A valine near the start of a helix lies at the heart of this site on a polyketide synthase dehydratase domain-containing protein from Xanthomonadales. Leucines and acidic residues follow it along the helix, with a proline-rich loop to one side and a stretch leading into a strand on the other.

Target sequence: MQFSIAHDHPSLPGHFPGRPLVPGVVVLDHVLAAIEAAHGPLDGLRLPQVKFARPLLPGQEATVALEQRDAGRWRFHVHHAGGLVASGEVAARAA

The binder is a 64-residue miniprotein that meets the site with two helices and the loop between them.

Starting sequence: GKEEMALILIYEFFDFLKKATGGITPRMAQILFDAFLDFVPEEKRKDLRKEFKKDLKEYKKKLQ

Backbone model:
């Protein structure tokens, strides 16, 4: 899945004056949305591991790569231009 | 460790809720907050939940 955040995106106010950065929670929101799009609504969501390696700027295209490890467990990597932005693991009660 | 990183993320999240005018749904905000809270000792959770509830309420008003 790919996404980018527009320069006028409502998440950007306050992040940060004169240097807009995509908030980490917005990146994670897109990760969770990608999982729900592929696997349906999630329950009991946990984030056993989250690492932010590089900032994501408005207008930069990010790619979410998902690897399902088990029912209700995914590893994610978010890249921009081949560089790692974020990585981690999501766990959920997938029924 | 993980508690310290979770607290950094939680305080950044409070700042996001206070300043941003949108960008995530209230449902997703609750999910992310609960996930970060898992790494925080129980004795600190009550105050963090209280602040989150207040900040989320104000954030919801901005979405309308």
């Amino acid at each position: 899945m790919q996404f980018s955040i527009a320069h006028d995106h409502p998440s950007l106010p306050g992040h940060f004056p004169g240097r807009p950065l995509v908030p980490g929670v917005v990146v994670l929101d897109h990760v969770l949305a990608a999982i729900e799009a592929a696997h349906g609504p999630l329950d009991g969501l946990r984030l056993p591991q989250v690492k932010f390696a590089r900032p994501l700027l408005p207008g930069q295209e990010a790619t979410v790569a998902l690897e399902q490890r088990d029912a209700g467990r995914w590893r994610f990597h978010v890249h921009h231009a081949g560089g790692l932005v974020a990585s981690g693991e999501v766990a959920a009660r997938a029924a | 460790g993980k508690e310290e990183m979770a607290l950094i993320l939680i305080y950044e999240f409070f700042d996001f809720l206070k300043k941003a005018t949108g960008g995530i749904t209230p449902r997703m905000a609750q999910i992310l907050f609960d996930a970060f809270l898992d790494f925080v000792p129980e004795e600190k959770r009550k105050d963090l939940r209280k602040e989150f509830k207040k900040d989320l309420k104000e954030y919801k008003k901005k979405l309308q």

At the outset, binder F13, F16 and F36 all rest against that valine, target V25. Each round makes replacements in the parent sequence, the best binder so far, and is judged against it. All structures and effects described here are model predictions, untested by experiment.

## Round 1: positions 16, 19 and 36

F16→Y + K19→H + F36→D ranks far lower than the start. In the parent sequence, F16 lies among target S11, H15, P23, V25 and V26, K19 touches target G14, and F36 covers target V25, L28 and L47. The variant cannot be placed reliably. A carboxylate facing three aliphatic side chains is a likely liability, though the replacements are not tested separately.

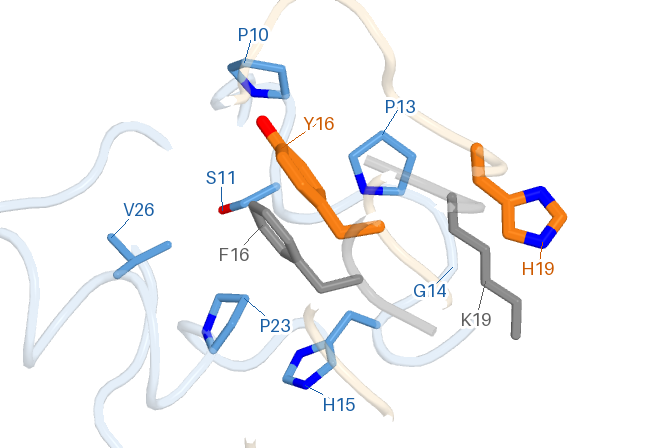
Binder F16→Y and K19→H near target S11, G14, H15, P23 and V26, with old side chains gray, new ones orange and target residues blue. The close-ups each come from a single predicted structure, whose polar contacts are dashed; some don't hold up in repeat predictions, and the text doesn't count them.

## Round 2: position 20

A20→N is predicted to be harmful. This loop alanine touches target S11, and asparagine reaches P10 as well. However, binder T21 loses its backbone-to-backbone hydrogen bond with target P10, and binder F16 loses target H15 and V25. The added contact seems to come at its neighbors' expense.

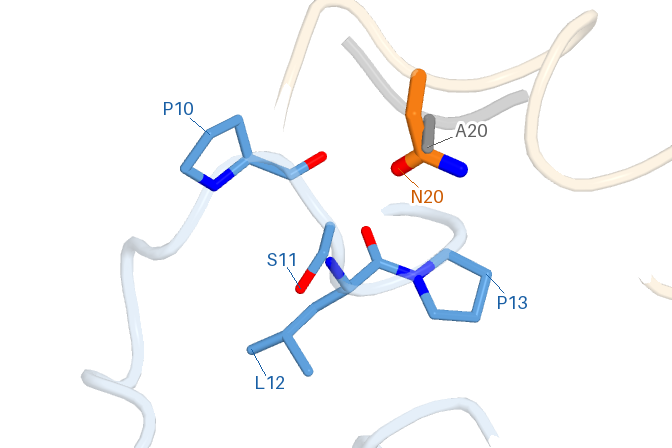
Binder A20→N beside target P10, S11, L12 and P13.

## Round 3: position 35

Predicted affinity falls with A35→I. The alanine, in the second helix, sits against target R46 and L47. No dependable pose emerges for isoleucine, so crowding by its branched side chain is only an inference.

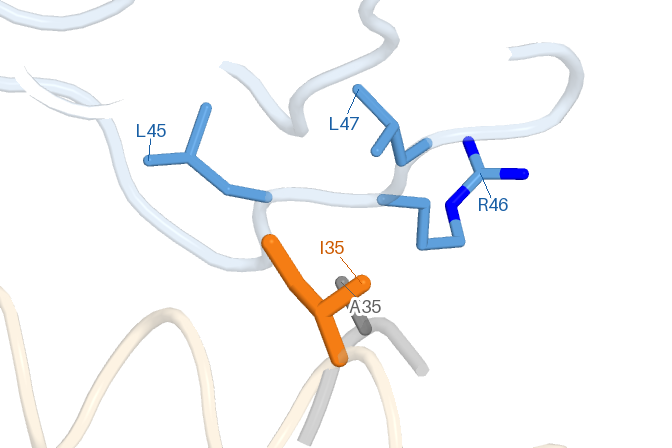
Binder A35→I with target L45, R46 and L47.

## Round 4: positions 13 and 19

F13→R + K19→M brings a large predicted loss. These first-helix residues originally touch target V25 and G14, respectively, and their new contacts are uncertain. Arginine plausibly suits the nonpolar valine poorly, but methionine may share the blame.

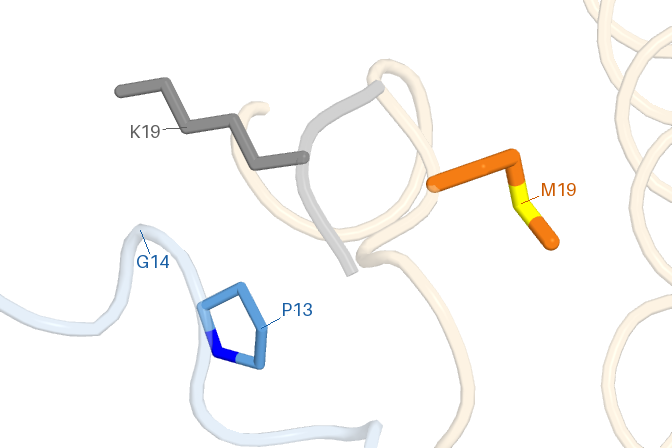
Binder K19→M near target P13 and G14, with the variant laid onto the parent's pose.

## Round 5: position 31

I31→K is computed to be favorable and enters the parent sequence. Isoleucine, in the second helix, leans on target L45. Lysine instead forms salt bridges with target E36 and D43 and a hydrogen bond to the backbone of target L42. Its long, positively charged side chain apparently exploits an acidic rim to which isoleucine offers nothing.

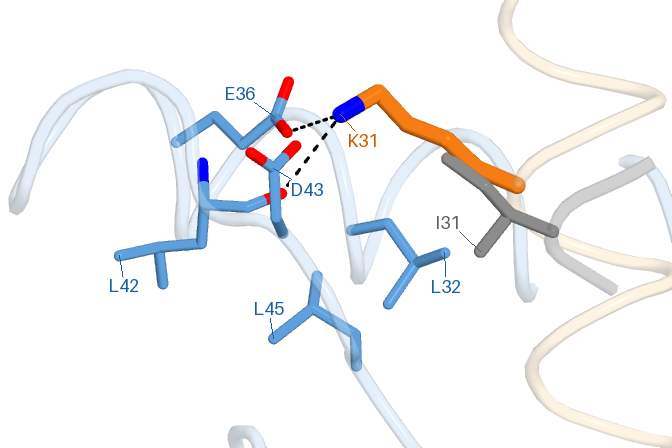
Binder I31→K among target E36, L42, D43 and L45.

## Round 6: positions 31 and 36

K31→M + F36→Y ranks far below the new parent sequence. Methionine trades the lysine's salt bridges and hydrogen bond for contact with target L45. Tyrosine keeps target L28 and L47 but loses V25. Both may contribute, one by removing a paired charge and the other by bringing a hydroxyl to a nonpolar patch.

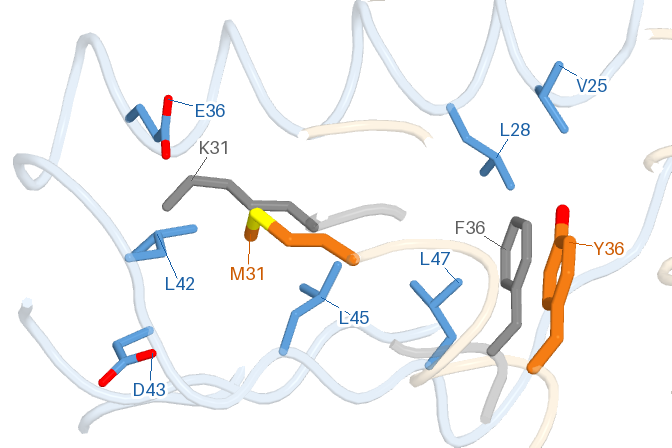
Binder K31→M and F36→Y with target V25, L28, E36, D43, L45 and L47.

## Round 7: positions 21 and 31

T21→G + K31→I is computed to be unfavorable. Isoleucine returns to target L45, and the lysine's polar contacts vanish. In the loop, glycine retains the backbone-to-backbone bond with target P10 but lacks threonine's additional hydrogen bond to it. The result agrees with round 5 and leaves the glycine's own effect unresolved.

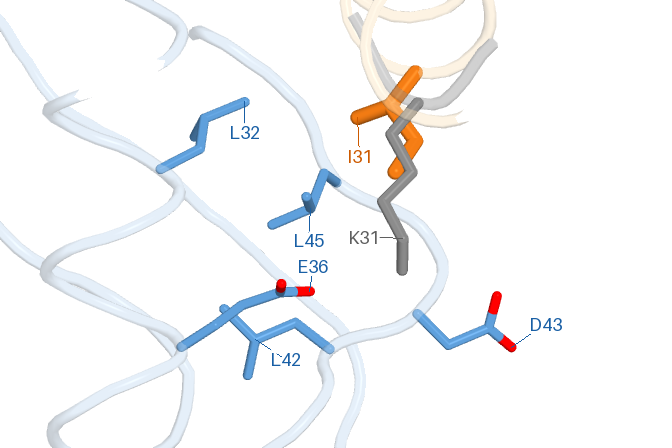
Binder K31→I near target E36, L42, D43 and L45.

## Round 8: position 13

With F13→W, predicted affinity falls sharply. Tryptophan touches target V25 just as phenylalanine does, but binder F36 loses that valine. Binder L32 also parts from target D29, and binder K31 from target D43. The larger ring may wedge the second helix away from its partners.

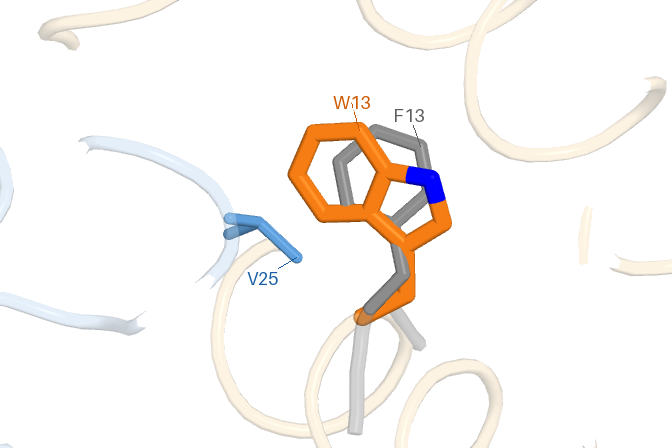
Binder F13→W against target V25.

## Round 9: positions 15 and 19

D15→Q + K19→N is predicted to be harmless, ranking about level, and is not carried forward. Binder D15 only grazes target H15, and glutamine finds no lasting partner. Asparagine preserves the lysine's contact with target G14. These first-helix positions appear peripheral enough to accept other polar residues.

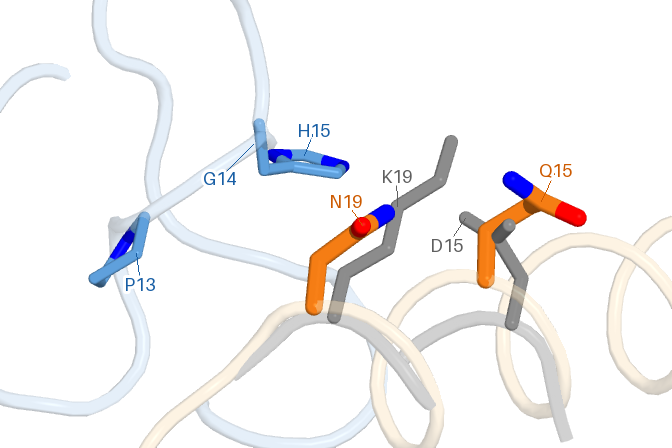
Binder D15→Q and K19→N beside target P13, G14 and H15.

## Round 10: positions 20 and 32

A20→D + L32→R is computed to be strongly unfavorable. Binder A20 touches target S11, while binder L32, in the second helix, nestles against target L28, D29 and L32. The variant has no trustworthy placement. Burying arginine among leucines is probably costly despite the nearby target aspartate, and the new loop charge may add to the penalty.

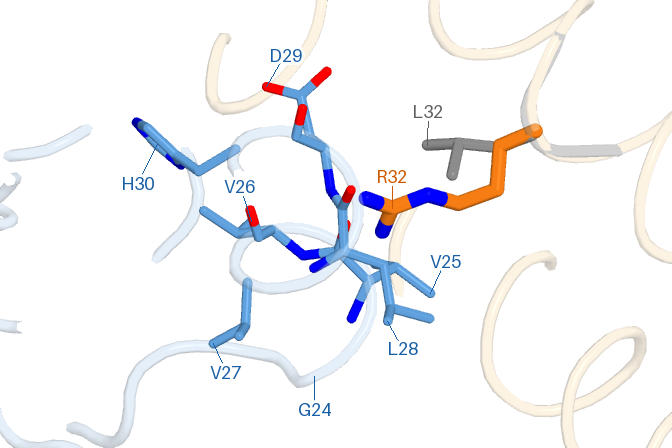
Binder L32→R near target V25, L28 and D29, with the variant superimposed on the parent's pose.

## Round 11: positions 13 and 38

F13→L + D38→W yields a predicted gain, and both replacements are kept. Leucine maintains the contact with target V25 using less bulk. In the second helix, tryptophan gives up a salt bridge with target R46 but still lies against it, and aromatic rings often pair well with arginine. Elsewhere, binder D15 gains a hydrogen bond to target H15 and binder A35 reaches target L45, while binder K31 loses target D43. Neither replacement can claim the gain alone.

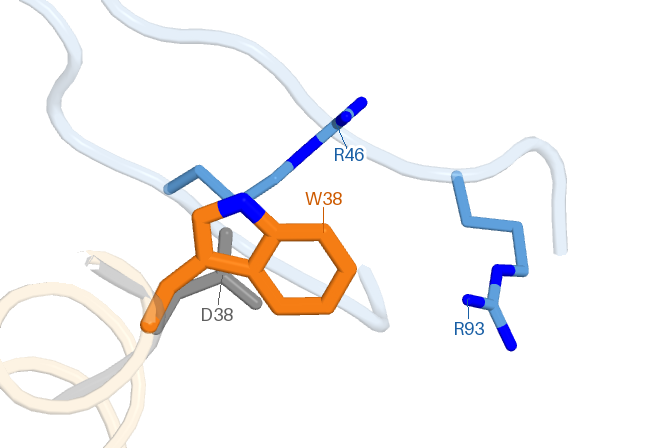
Binder D38→W with target R46 and R93.

## Round 12: positions 13 and 32

L13→G + L32→A ranks much lower. The first leucine covers target V25, and the second target L28, D29 and L32. Where the trimmed variant sits is unclear. Lost nonpolar surface is a reasonable explanation, and glycine may also loosen the first helix.

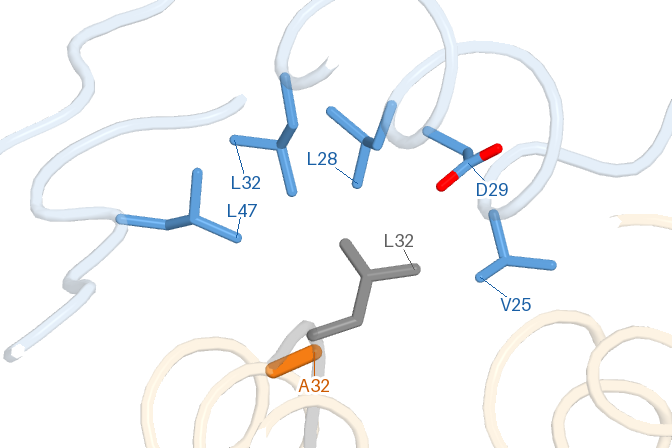
Binder L32→A facing target V25, L28, D29, L32 and L47.

## Round 13: position 24

I24→F is predicted to be very harmful. Either side chain at this loop position touches target V25, V26 and D29. The first helix's contacts change, however: binder L13 loses target V25 and binder M5 loses target Q49 and V50, while binder E12 gains contact with V25. The ring may force a poorer overall fit, though these changes do not clearly explain so large a loss.

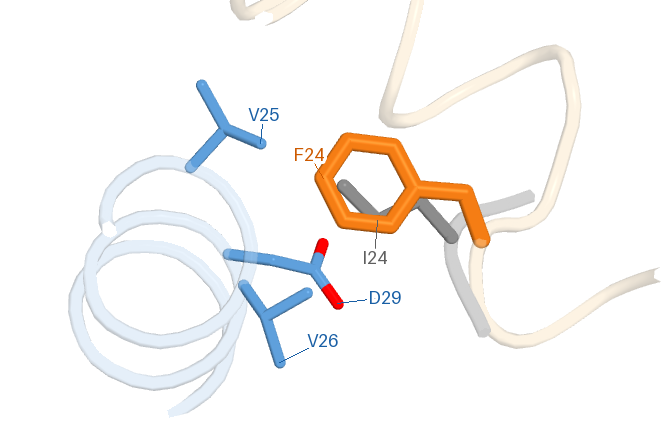
Binder I24→F against target V25, V26 and D29.

## Round 14: positions 15 and 36

A predicted loss follows D15→N + F36→Y. Asparagine merely brushes target H15, where aspartate makes a hydrogen bond. Tyrosine again holds target L28 and L47 without V25, and binder R27 loses its salt bridge to target E36. Since position 15 tolerates change in round 9, albeit in an earlier parent sequence, tyrosine is the likelier cause.

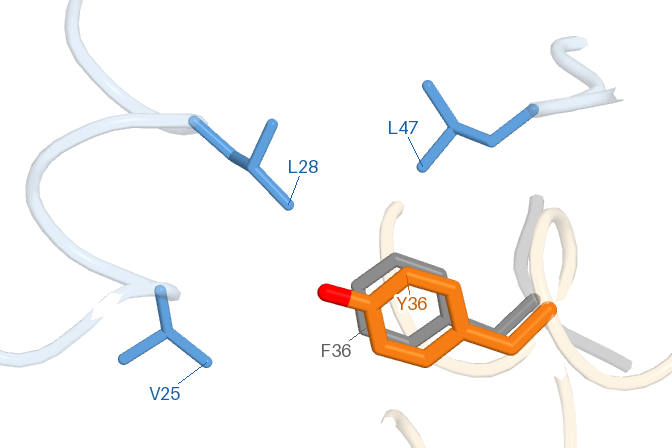
Binder F36→Y with target V25, L28 and L47.

## Round 15: positions 20, 28 and 39

Predicted affinity rises with A20→Q + M28→R + F39→N, and all three join the parent sequence. Arginine, in the second helix, retains methionine's contacts with target D29 and L32, adds A33, and forms salt bridges with D29 and E36. Glutamine touches target P10 and S11 and hydrogen-bonds to the S11 backbone, a bond that asparagine lacks in round 2. At position 39, packing against target R46, L47 and P48 gives way to a hydrogen bond with the L47 backbone.

Binder E12 also gains bonds to the backbone of target G24 and V25. Better polar pairing plausibly underlies the result, but the individual shares are unknown.

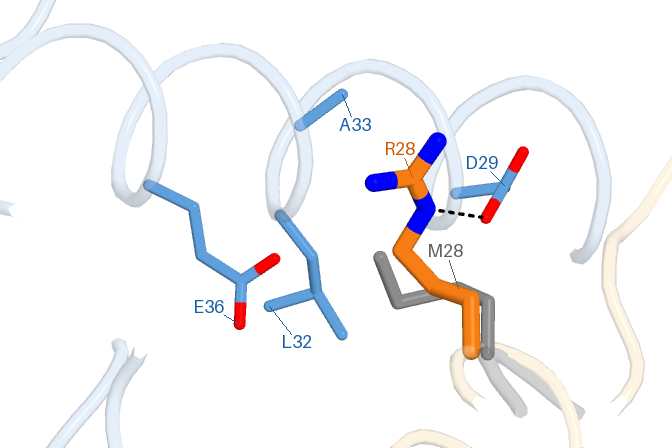
Binder M28→R among target D29, L32, A33 and E36.

## Round 16: positions 16, 31 and 36

F16→E + K31→Y + F36→M ranks lower. Glutamate keeps the phenylalanine's contacts with target S11 and V26. Tyrosine preserves the hydrogen bond to target L42 and the contact with L45, but forfeits the E36 salt bridge. Methionine only skims target V25 and L47 and leaves L28. Thinner packing and a missing charge pair could each contribute.

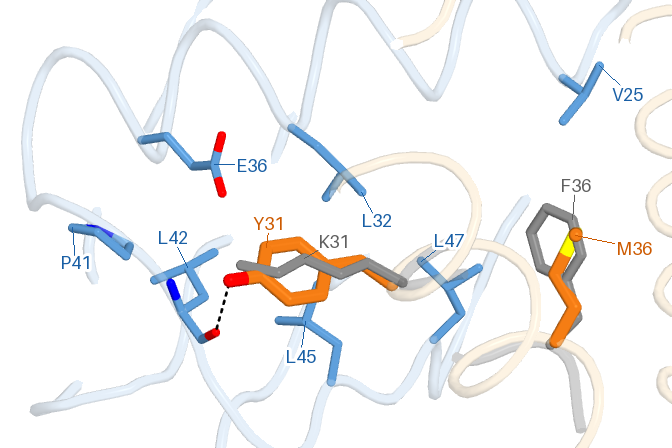
Binder K31→Y and F36→M near target V25, E36, L42, L45 and L47.

## What the target asks of a binder

The best design is that of round 15, which ranks far higher than the start and has a confidently predicted interface. It carries F13→L + A20→Q + M28→R + I31→K + D38→W + F39→N.

Final sequence: GKEEMALILIYELFDFLKKQTGGITPRRAQKLFDAFLWNVPEEKRKDLRKEFKKDLKEYKKKLQ

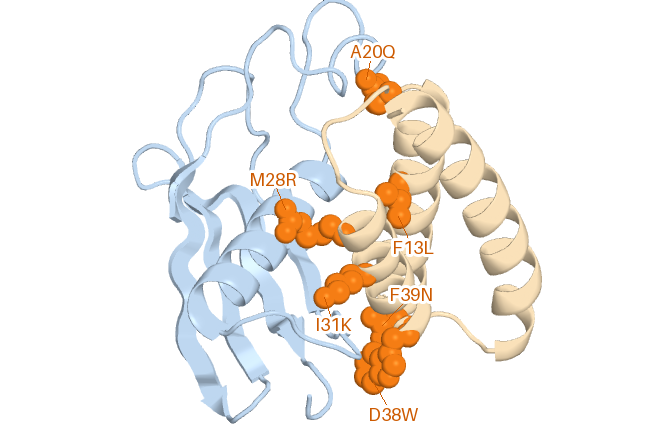
The whole final complex, with the target pale blue, the binder pale orange and side chains that differ from the start as orange spheres.

The predictions favor a closely fitted nonpolar center. Binder F36 and L32 together cover target V25, L28, L32 and L47, flanked by binder F16 on target V26 and binder I24 on target V25. A small residue suits position 35, close to the target backbone. Position 13 accepts leucine or phenylalanine, although it is not among the final design's main contacts.

Around that center, the predictions favor long basic side chains at binder positions 27, 28 and 31, facing target D29 and E36. Of these, only K31 is supported by a single replacement. The best design also places tryptophan at 38 against target R46, and uses binder E12, Q20 and N39 to hydrogen-bond with the target backbone.

The clearest thing to avoid is extra bulk, such as tryptophan at 13, phenylalanine at 24 or isoleucine at 35, along with asparagine at 20. On the less direct evidence of combined replacements, the predictions also disfavor charges in the nonpolar center, a hydroxyl at 36, and cutting back the side chains at 13 and 32.